Nanobody substitutions at a helical site on a Dabb family protein

The target is a Dabb family protein from Cytophagales, and the sequence may represent one domain of it. The site is a largely helical stretch that mixes hydrophobic and polar side chains. All structures and outcomes here come from computation, and none has been measured experimentally.

Target sequence: MKSRRKFLNRLILALPLSYLPFVGTAQLKAKSRMIHQVFFWLNDDTSFEEFKAATKKLGSIGSVKEFKMGTPAPTEARDVVDSSYDLALNMVFDSLEDQNAYQVDPIHLKFIEQHADKWKEVKVYDFVLE

Starting nanobody: EVQLVESGGGLVQTGGSLRLSCTASGSISDISYMGWYRQVPGTQYELVAGIISDTSILYEDSVKGRFTISRDNAKNTLYLQMNSLKPEDTGMYYCAGVISPGDRGSWGQGTQVTVSS

In silico complex, binder last:
Amino acid sequence: MKSRRKFLNRLILALPLSYLPFVGTAQLKAKSRMIHQVFFWLNDDTSFEEFKAATKKLGSIGSVKEFKMGTPAPTEARDVVDSSYDLALNMVFDSLEDQNAYQVDPIHLKFIEQHADKWKEVKVYDFVLE
Amino acid sequence: EVQLVESGGGLVQTGGSLRLSCTASGSISDISYMGWYRQVPGTQYELVAGIISDTSILYEDSVKGRFTISRDNAKNTLYLQMNSLKPEDTGMYYCAGVISPGDRGSWGQGTQVTVSS
């Protein structure tokens, strides 16, 4: 009982994406919200309050939809819980293009220039919301 | 740490062209992101044009169609070709970016572009 919409429907629907220069890609990207999570391990001689204040300015970048900062929660120690970082960021973007705009934003470049020598390790997890 | 040096600025009349160069002290083949930024006196920095991971190019809306960013990996050089210049394009132009993962990021010292009426 399966059909059906046979060969004719597939010919009509099979117009190549090259005929639709903006529609498919833009719609997919607009639906793909993402989270950009950053975890910093600071050098021993870095002022935590100075670094936190500088990092907070990243939230003012126009393509950032939500910006949260935090420190390790005082949860029970467990092997799967990594509480060794000093500062965490959670940023929401509406699309990959917005994350790309964040990456090249002059506020972000100045932050990296001025503060990248203040951490000994940084880890980033980028994931798409389902 | 990679150092960036800009050149090619100057005085030009409205409608004229300039080509800016940014020479890096190391390889730019594997850039994370790199671009041209400008500051008009009394304003914040703005992105003019950027390259992200070799595949994405971004332009500020007011320069689209007039400016072209490009690079020459053999010379470790980023370029900005500026055509149809307007007085509003006047400002200090900086090359900046993060060249390699883990780099602290770099800004050049800037090159002045002045567009006269």

Residues are numbered sequentially along each chain, without an antibody numbering scheme. At the start, the binder's framework residues Y37, Y45, L47 and W107 cover target V104, P106, L109, K110 and E113, with further contacts from Y33 in CDR1, I52 in CDR2 and R104 in CDR3. Each trial is compared with the parent sequence, the best design up to that point.

The first trial, Y33→H/G97→S/V98→K, comes out far behind in the prediction. Binder Y33 had hydrogen-bonded to target H108 and rested against Q103, V104 and L109, while G97 and V98 in CDR3 grazed target L109. The variant has no reliable pose. A lysine charge beside this hydrophobic patch may be costly, but the three effects cannot be separated.

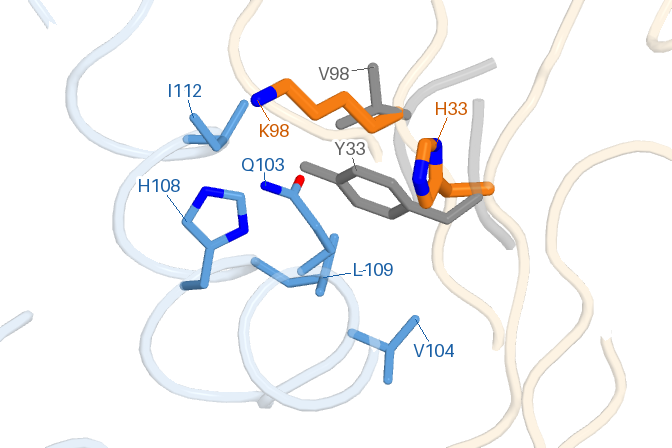
Y33→H and V98→K overlaid on the parent's pose near target Q103, V104, H108, L109 and I112, with old side chains gray, new ones orange and target residues blue. Each close-up shows one of several predicted models, with close polar atoms joined by dashes; the text follows the consensus of the predictions, so the two can differ.

S56→R/R104→H is predicted to be strongly deleterious. Binder S56 in CDR2 only brushed target N100, whereas R104 formed a salt bridge with target D117 and hydrogen bonds to the E113 backbone. Histidine is shorter and mostly uncharged, so it is unlikely to keep that bridge, though no dependable pose is available to check.

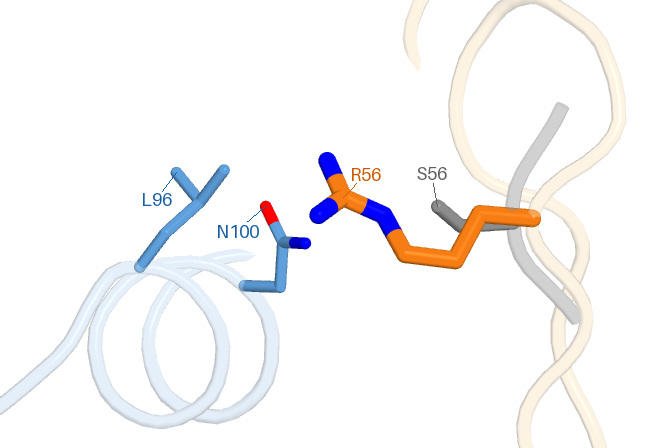
S56→R overlaid on the parent's pose beside target L96 and N100.

With G105→D, the design falls far behind in the prediction. This CDR3 glycine lay close to target I112 and E113, and the variant cannot be placed with confidence. A carboxylate here would plausibly be repelled by the glutamate and poorly solvated beside the isoleucine.

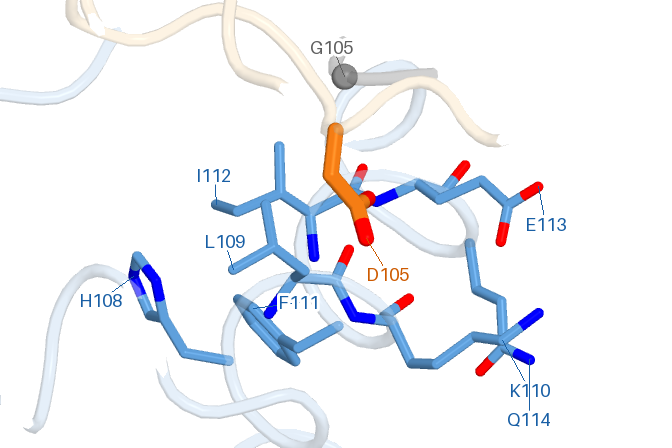
G105→D overlaid on the parent's pose near target L109, I112 and E113.

G105→A comes out ahead in the prediction and enters the parent sequence. The alanine lightly contacts target L109, and the pose shifts. Binder R104 now lies against target E113, while Y33 loses its packing with target Q103 and L109, and Y37 its packing with V104. These contacts do not clearly explain the gain, but a small, uncharged methyl group may suit the surface or steady the loop.

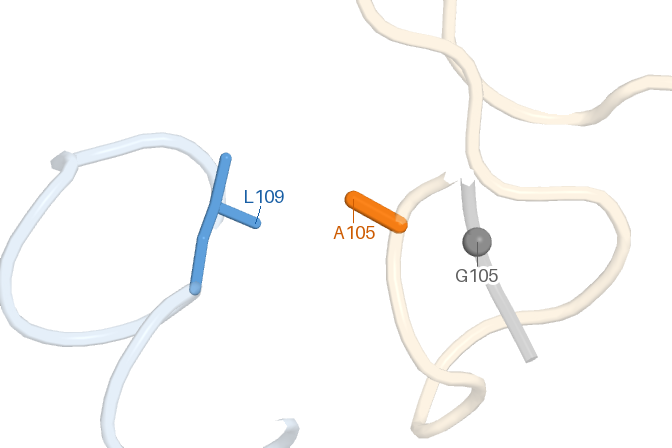
G105→A beside target L109, with the old binder overlaid on the new pose.

The combination I52→R/L58→V/D103→E is predicted to be deleterious. In a shifted pose, binder position 52 trades packing on target N100 and V104 for a hydrogen bond to N100. The shorter V58 in CDR2 no longer reaches N100, and E103 in CDR3 only skims target I112, as the aspartate did. Reduced hydrophobic coverage by CDR2 is a likely cost.

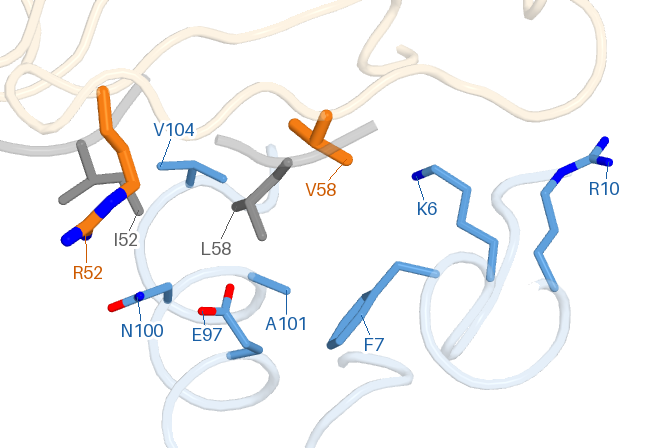
I52→R and L58→V near target E97, N100, A101 and V104.

I57→N also lands behind in the prediction. Neither side chain at this CDR2 position contacts the target steadily. The pose moves, bringing binder Y33 against target Q103 and H108, with a hydrogen bond to the latter, and ending the packing of R104 on target E113. The effect appears indirect, perhaps through loop shape.

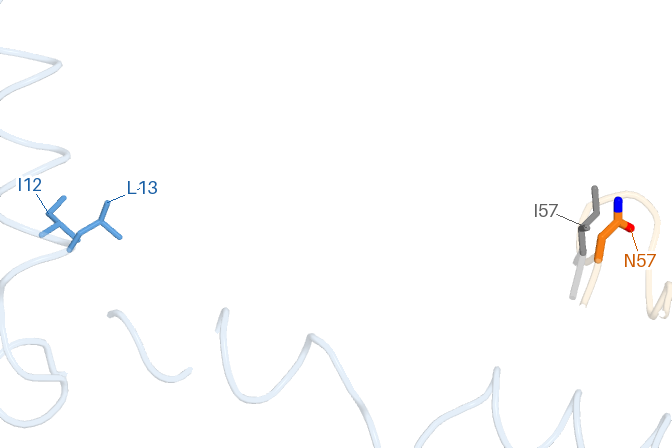
I57→N with target I12 and L13.

For I31→F/I57→T/L58→R, the predicted effect is deleterious. Binder positions 31, in CDR1, and 57 make no lasting contact before or after. R58 rests on target A101 where the leucine met N100, and the altered pose takes binder I52 off target V104. Uncovering that valine may contribute, although no substitution is isolated.

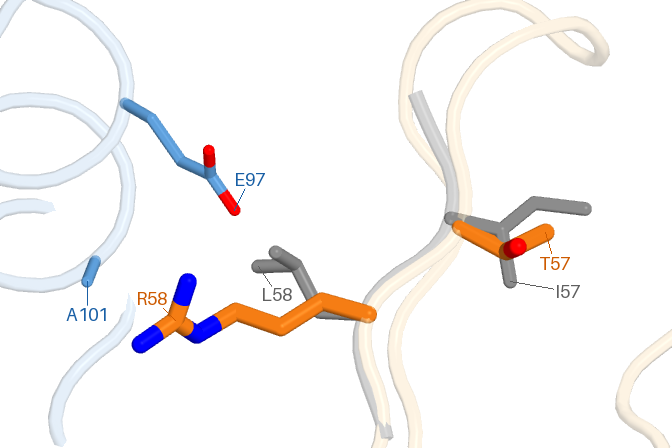
L58→R and I57→T near target E97 and A101, with the old binder overlaid on the new pose.

R104→K/A105→V comes out behind in the prediction. Binder R104 had packed against target I112 and E113, bonded to the E113 backbone and paired with D117. Lysine keeps the charge but none of these contacts, possibly because it offers fewer hydrogen-bond donors. As the pose shifts, binder V105 reaches target I112 and W107 bonds to E113, which apparently does not compensate.

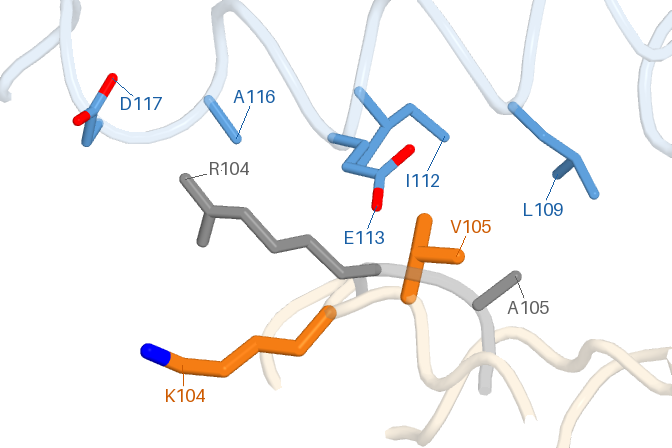
R104→K and A105→V near target L109, I112, E113, A116 and D117.

Y33→V/I57→T/D103→Y is predicted to be beneficial, and all three substitutions are carried forward. Binder Y103 packs against target I112 and W119, where aspartate had only grazed I112. V33 contacts target Q103 as well as V104, and T57 stays out of contact. The pose adjusts so that binder Y37 meets target V104, I52 meets Q103 and A105 meets I112, while R104 gives up its packing and a backbone hydrogen bond at E113. An aromatic ring should suit the hydrophobic patch better than a carboxylate, but its share of the gain is unknown.

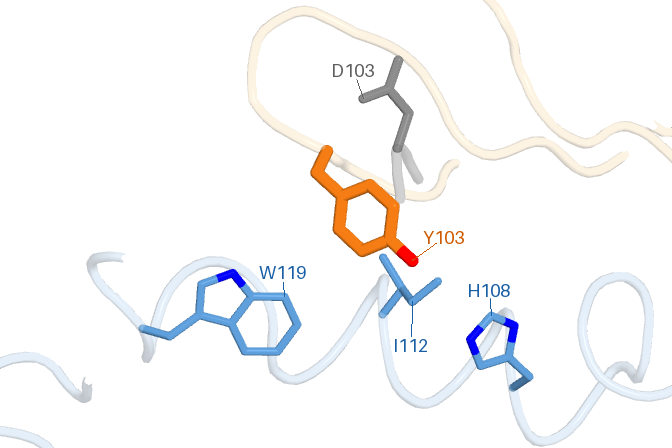
D103→Y near target H108, I112 and W119.

A96→V/A105→R puts the design far behind in the prediction, without a trustworthy pose. Binder A96, at the base of CDR3, had just reached target L109, and A105 sat against I112 and E113. Either larger side chain could crowd the helix, even though arginine complements the charge of E113.

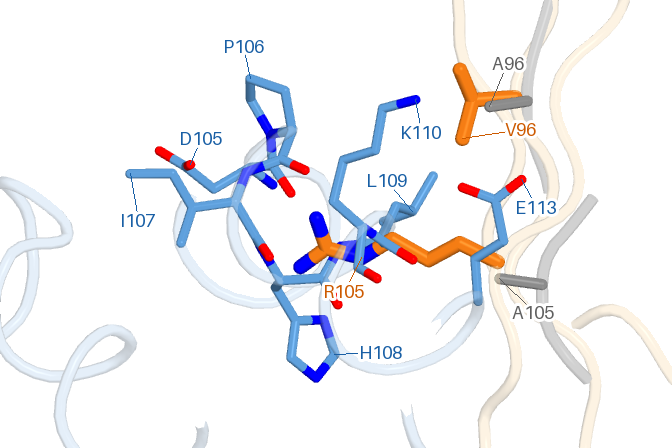
A105→R and A96→V overlaid on the parent's pose near target P106, L109, K110 and E113.

T55→G is predicted to be neutral, leaving the parent sequence unchanged. This CDR2 position has no steady target contact with either residue. Binder I52 loses its packing on target Q103 and V104 at no evident cost, so those contacts are not always decisive.

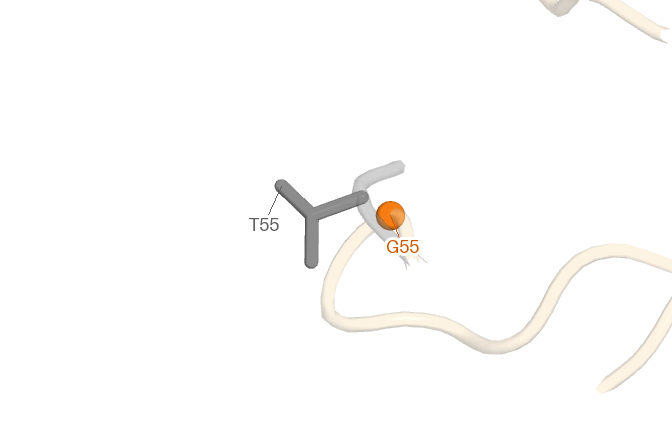
T55→G, with no target residue close enough to be drawn.

S56→N comes out level in the prediction and is not retained. Asparagine brushes target N100 just as serine did, consistent with a peripheral position that tolerates small polar side chains.

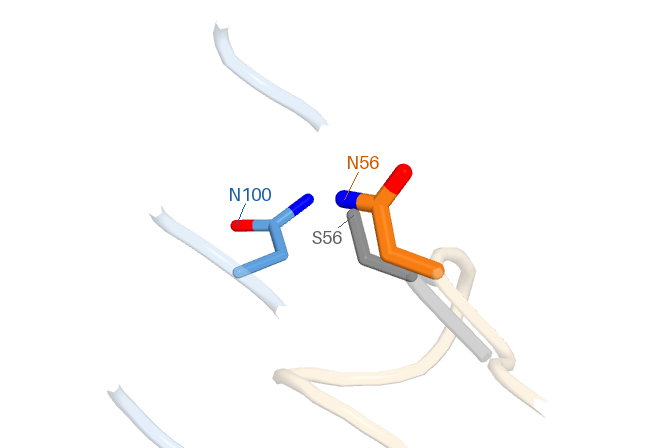
S56→N beside target N100.

The prediction for G50→W is strongly deleterious. Binder G50 in CDR2 lay just within reach of target V104, and the tryptophan variant finds no convincing pose. The absence of a side chain probably leaves room for the target valine, which an indole ring would displace.

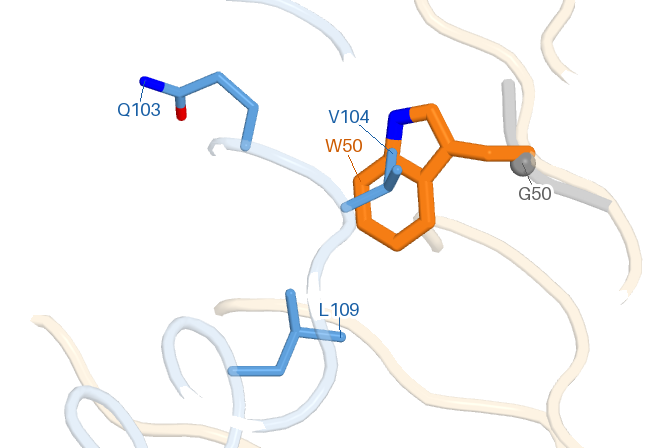
G50→W overlaid on the parent's pose near target Q103, V104 and L109.

S56→T/P101→S comes out ahead in the prediction, and the pair joins the parent sequence. Binder T56 still only grazes target N100, and position 101 in CDR3 remains out of steady contact. Elsewhere, binder Y103 gains a hydrogen bond to target H108 and packs on V122, while I52 leaves Q103. Removing the proline may let the loop seat its tyrosine better, although neither substitution is tested alone.

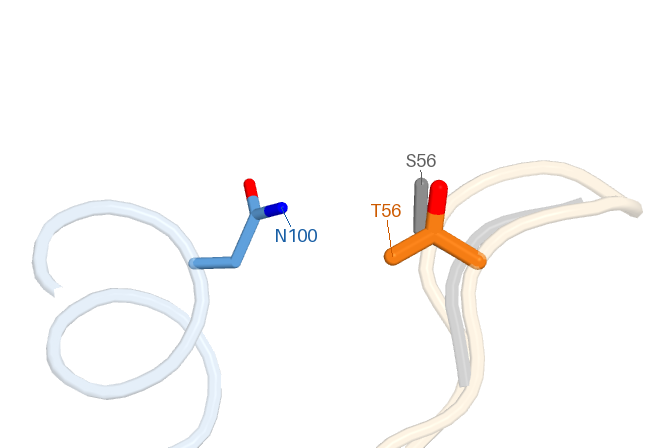
S56→T beside target N100.

V33→L/I52→Y/L58→I is predicted to be strongly deleterious. Binder L33 keeps the contacts with target Q103 and V104, and Y52 keeps N100 and V104 while adding a hydrogen bond to the N100 backbone. I58, however, only skims V104, where leucine covered target N100, A101 and V104. That loss, or crowding by the two larger residues, may outweigh the new bond.

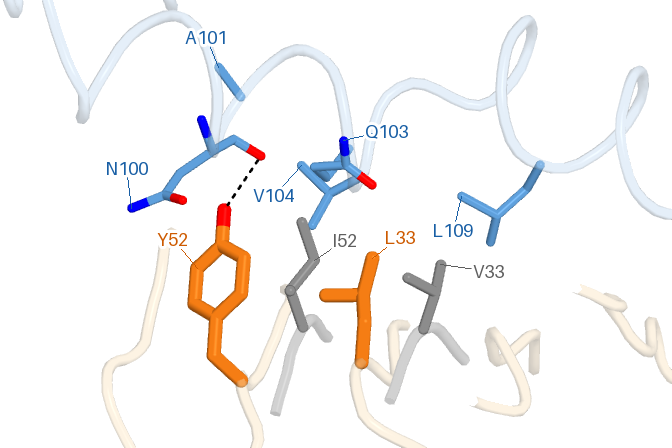
I52→Y and V33→L near target N100, A101, Q103, V104 and L109.

The best design overall carries Y33→V/S56→T/I57→T/P101→S/D103→Y/G105→A. It comes out far ahead of the starting nanobody in the prediction, with a moderately confident interface.

Final nanobody: EVQLVESGGGLVQTGGSLRLSCTASGSISDISVMGWYRQVPGTQYELVAGIISDTTTLYEDSVKGRFTISRDNAKNTLYLQMNSLKPEDTGMYYCAGVISSGYRASWGQGTQVTVSS

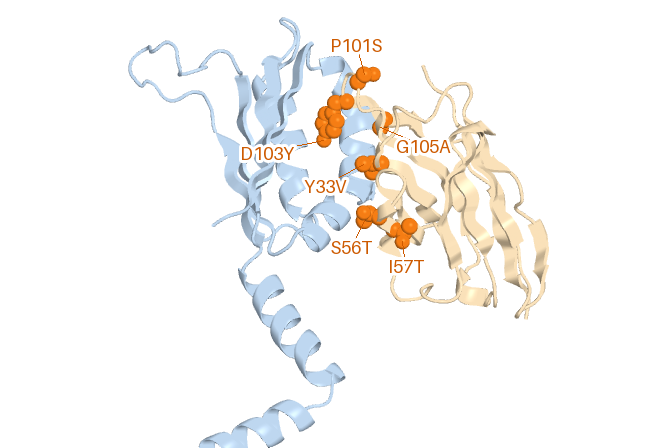
The final complex, with the target pale blue, the binder pale orange and side chains that differ from the start as orange spheres.

The predictions favor close-fitting, mostly hydrophobic coverage of this helical face. Around target N100 to V104, that means aliphatic binder residues V33, L47, I52 and L58, with glycine at 50. Framework aromatics Y37, Y45 and W107, which no trial varies, cover target V104 to E113, and Y37 bonds to the V104 backbone. In CDR3, V98 covers target L109 and I112, a small uncharged alanine at 105 fits against I112 and E113, and tyrosine at 103 reaches I112, W119 and V122 while bonding to H108. Small polar residues are tolerated at binder position 56.

The predictions disfavor bulk at binder position 50, aspartate at 105 and asparagine at 57. On weaker evidence, from combined substitutions, they also disfavor larger residues at 96 and 105, lysine at 98 and replacement of I52, L58 or R104.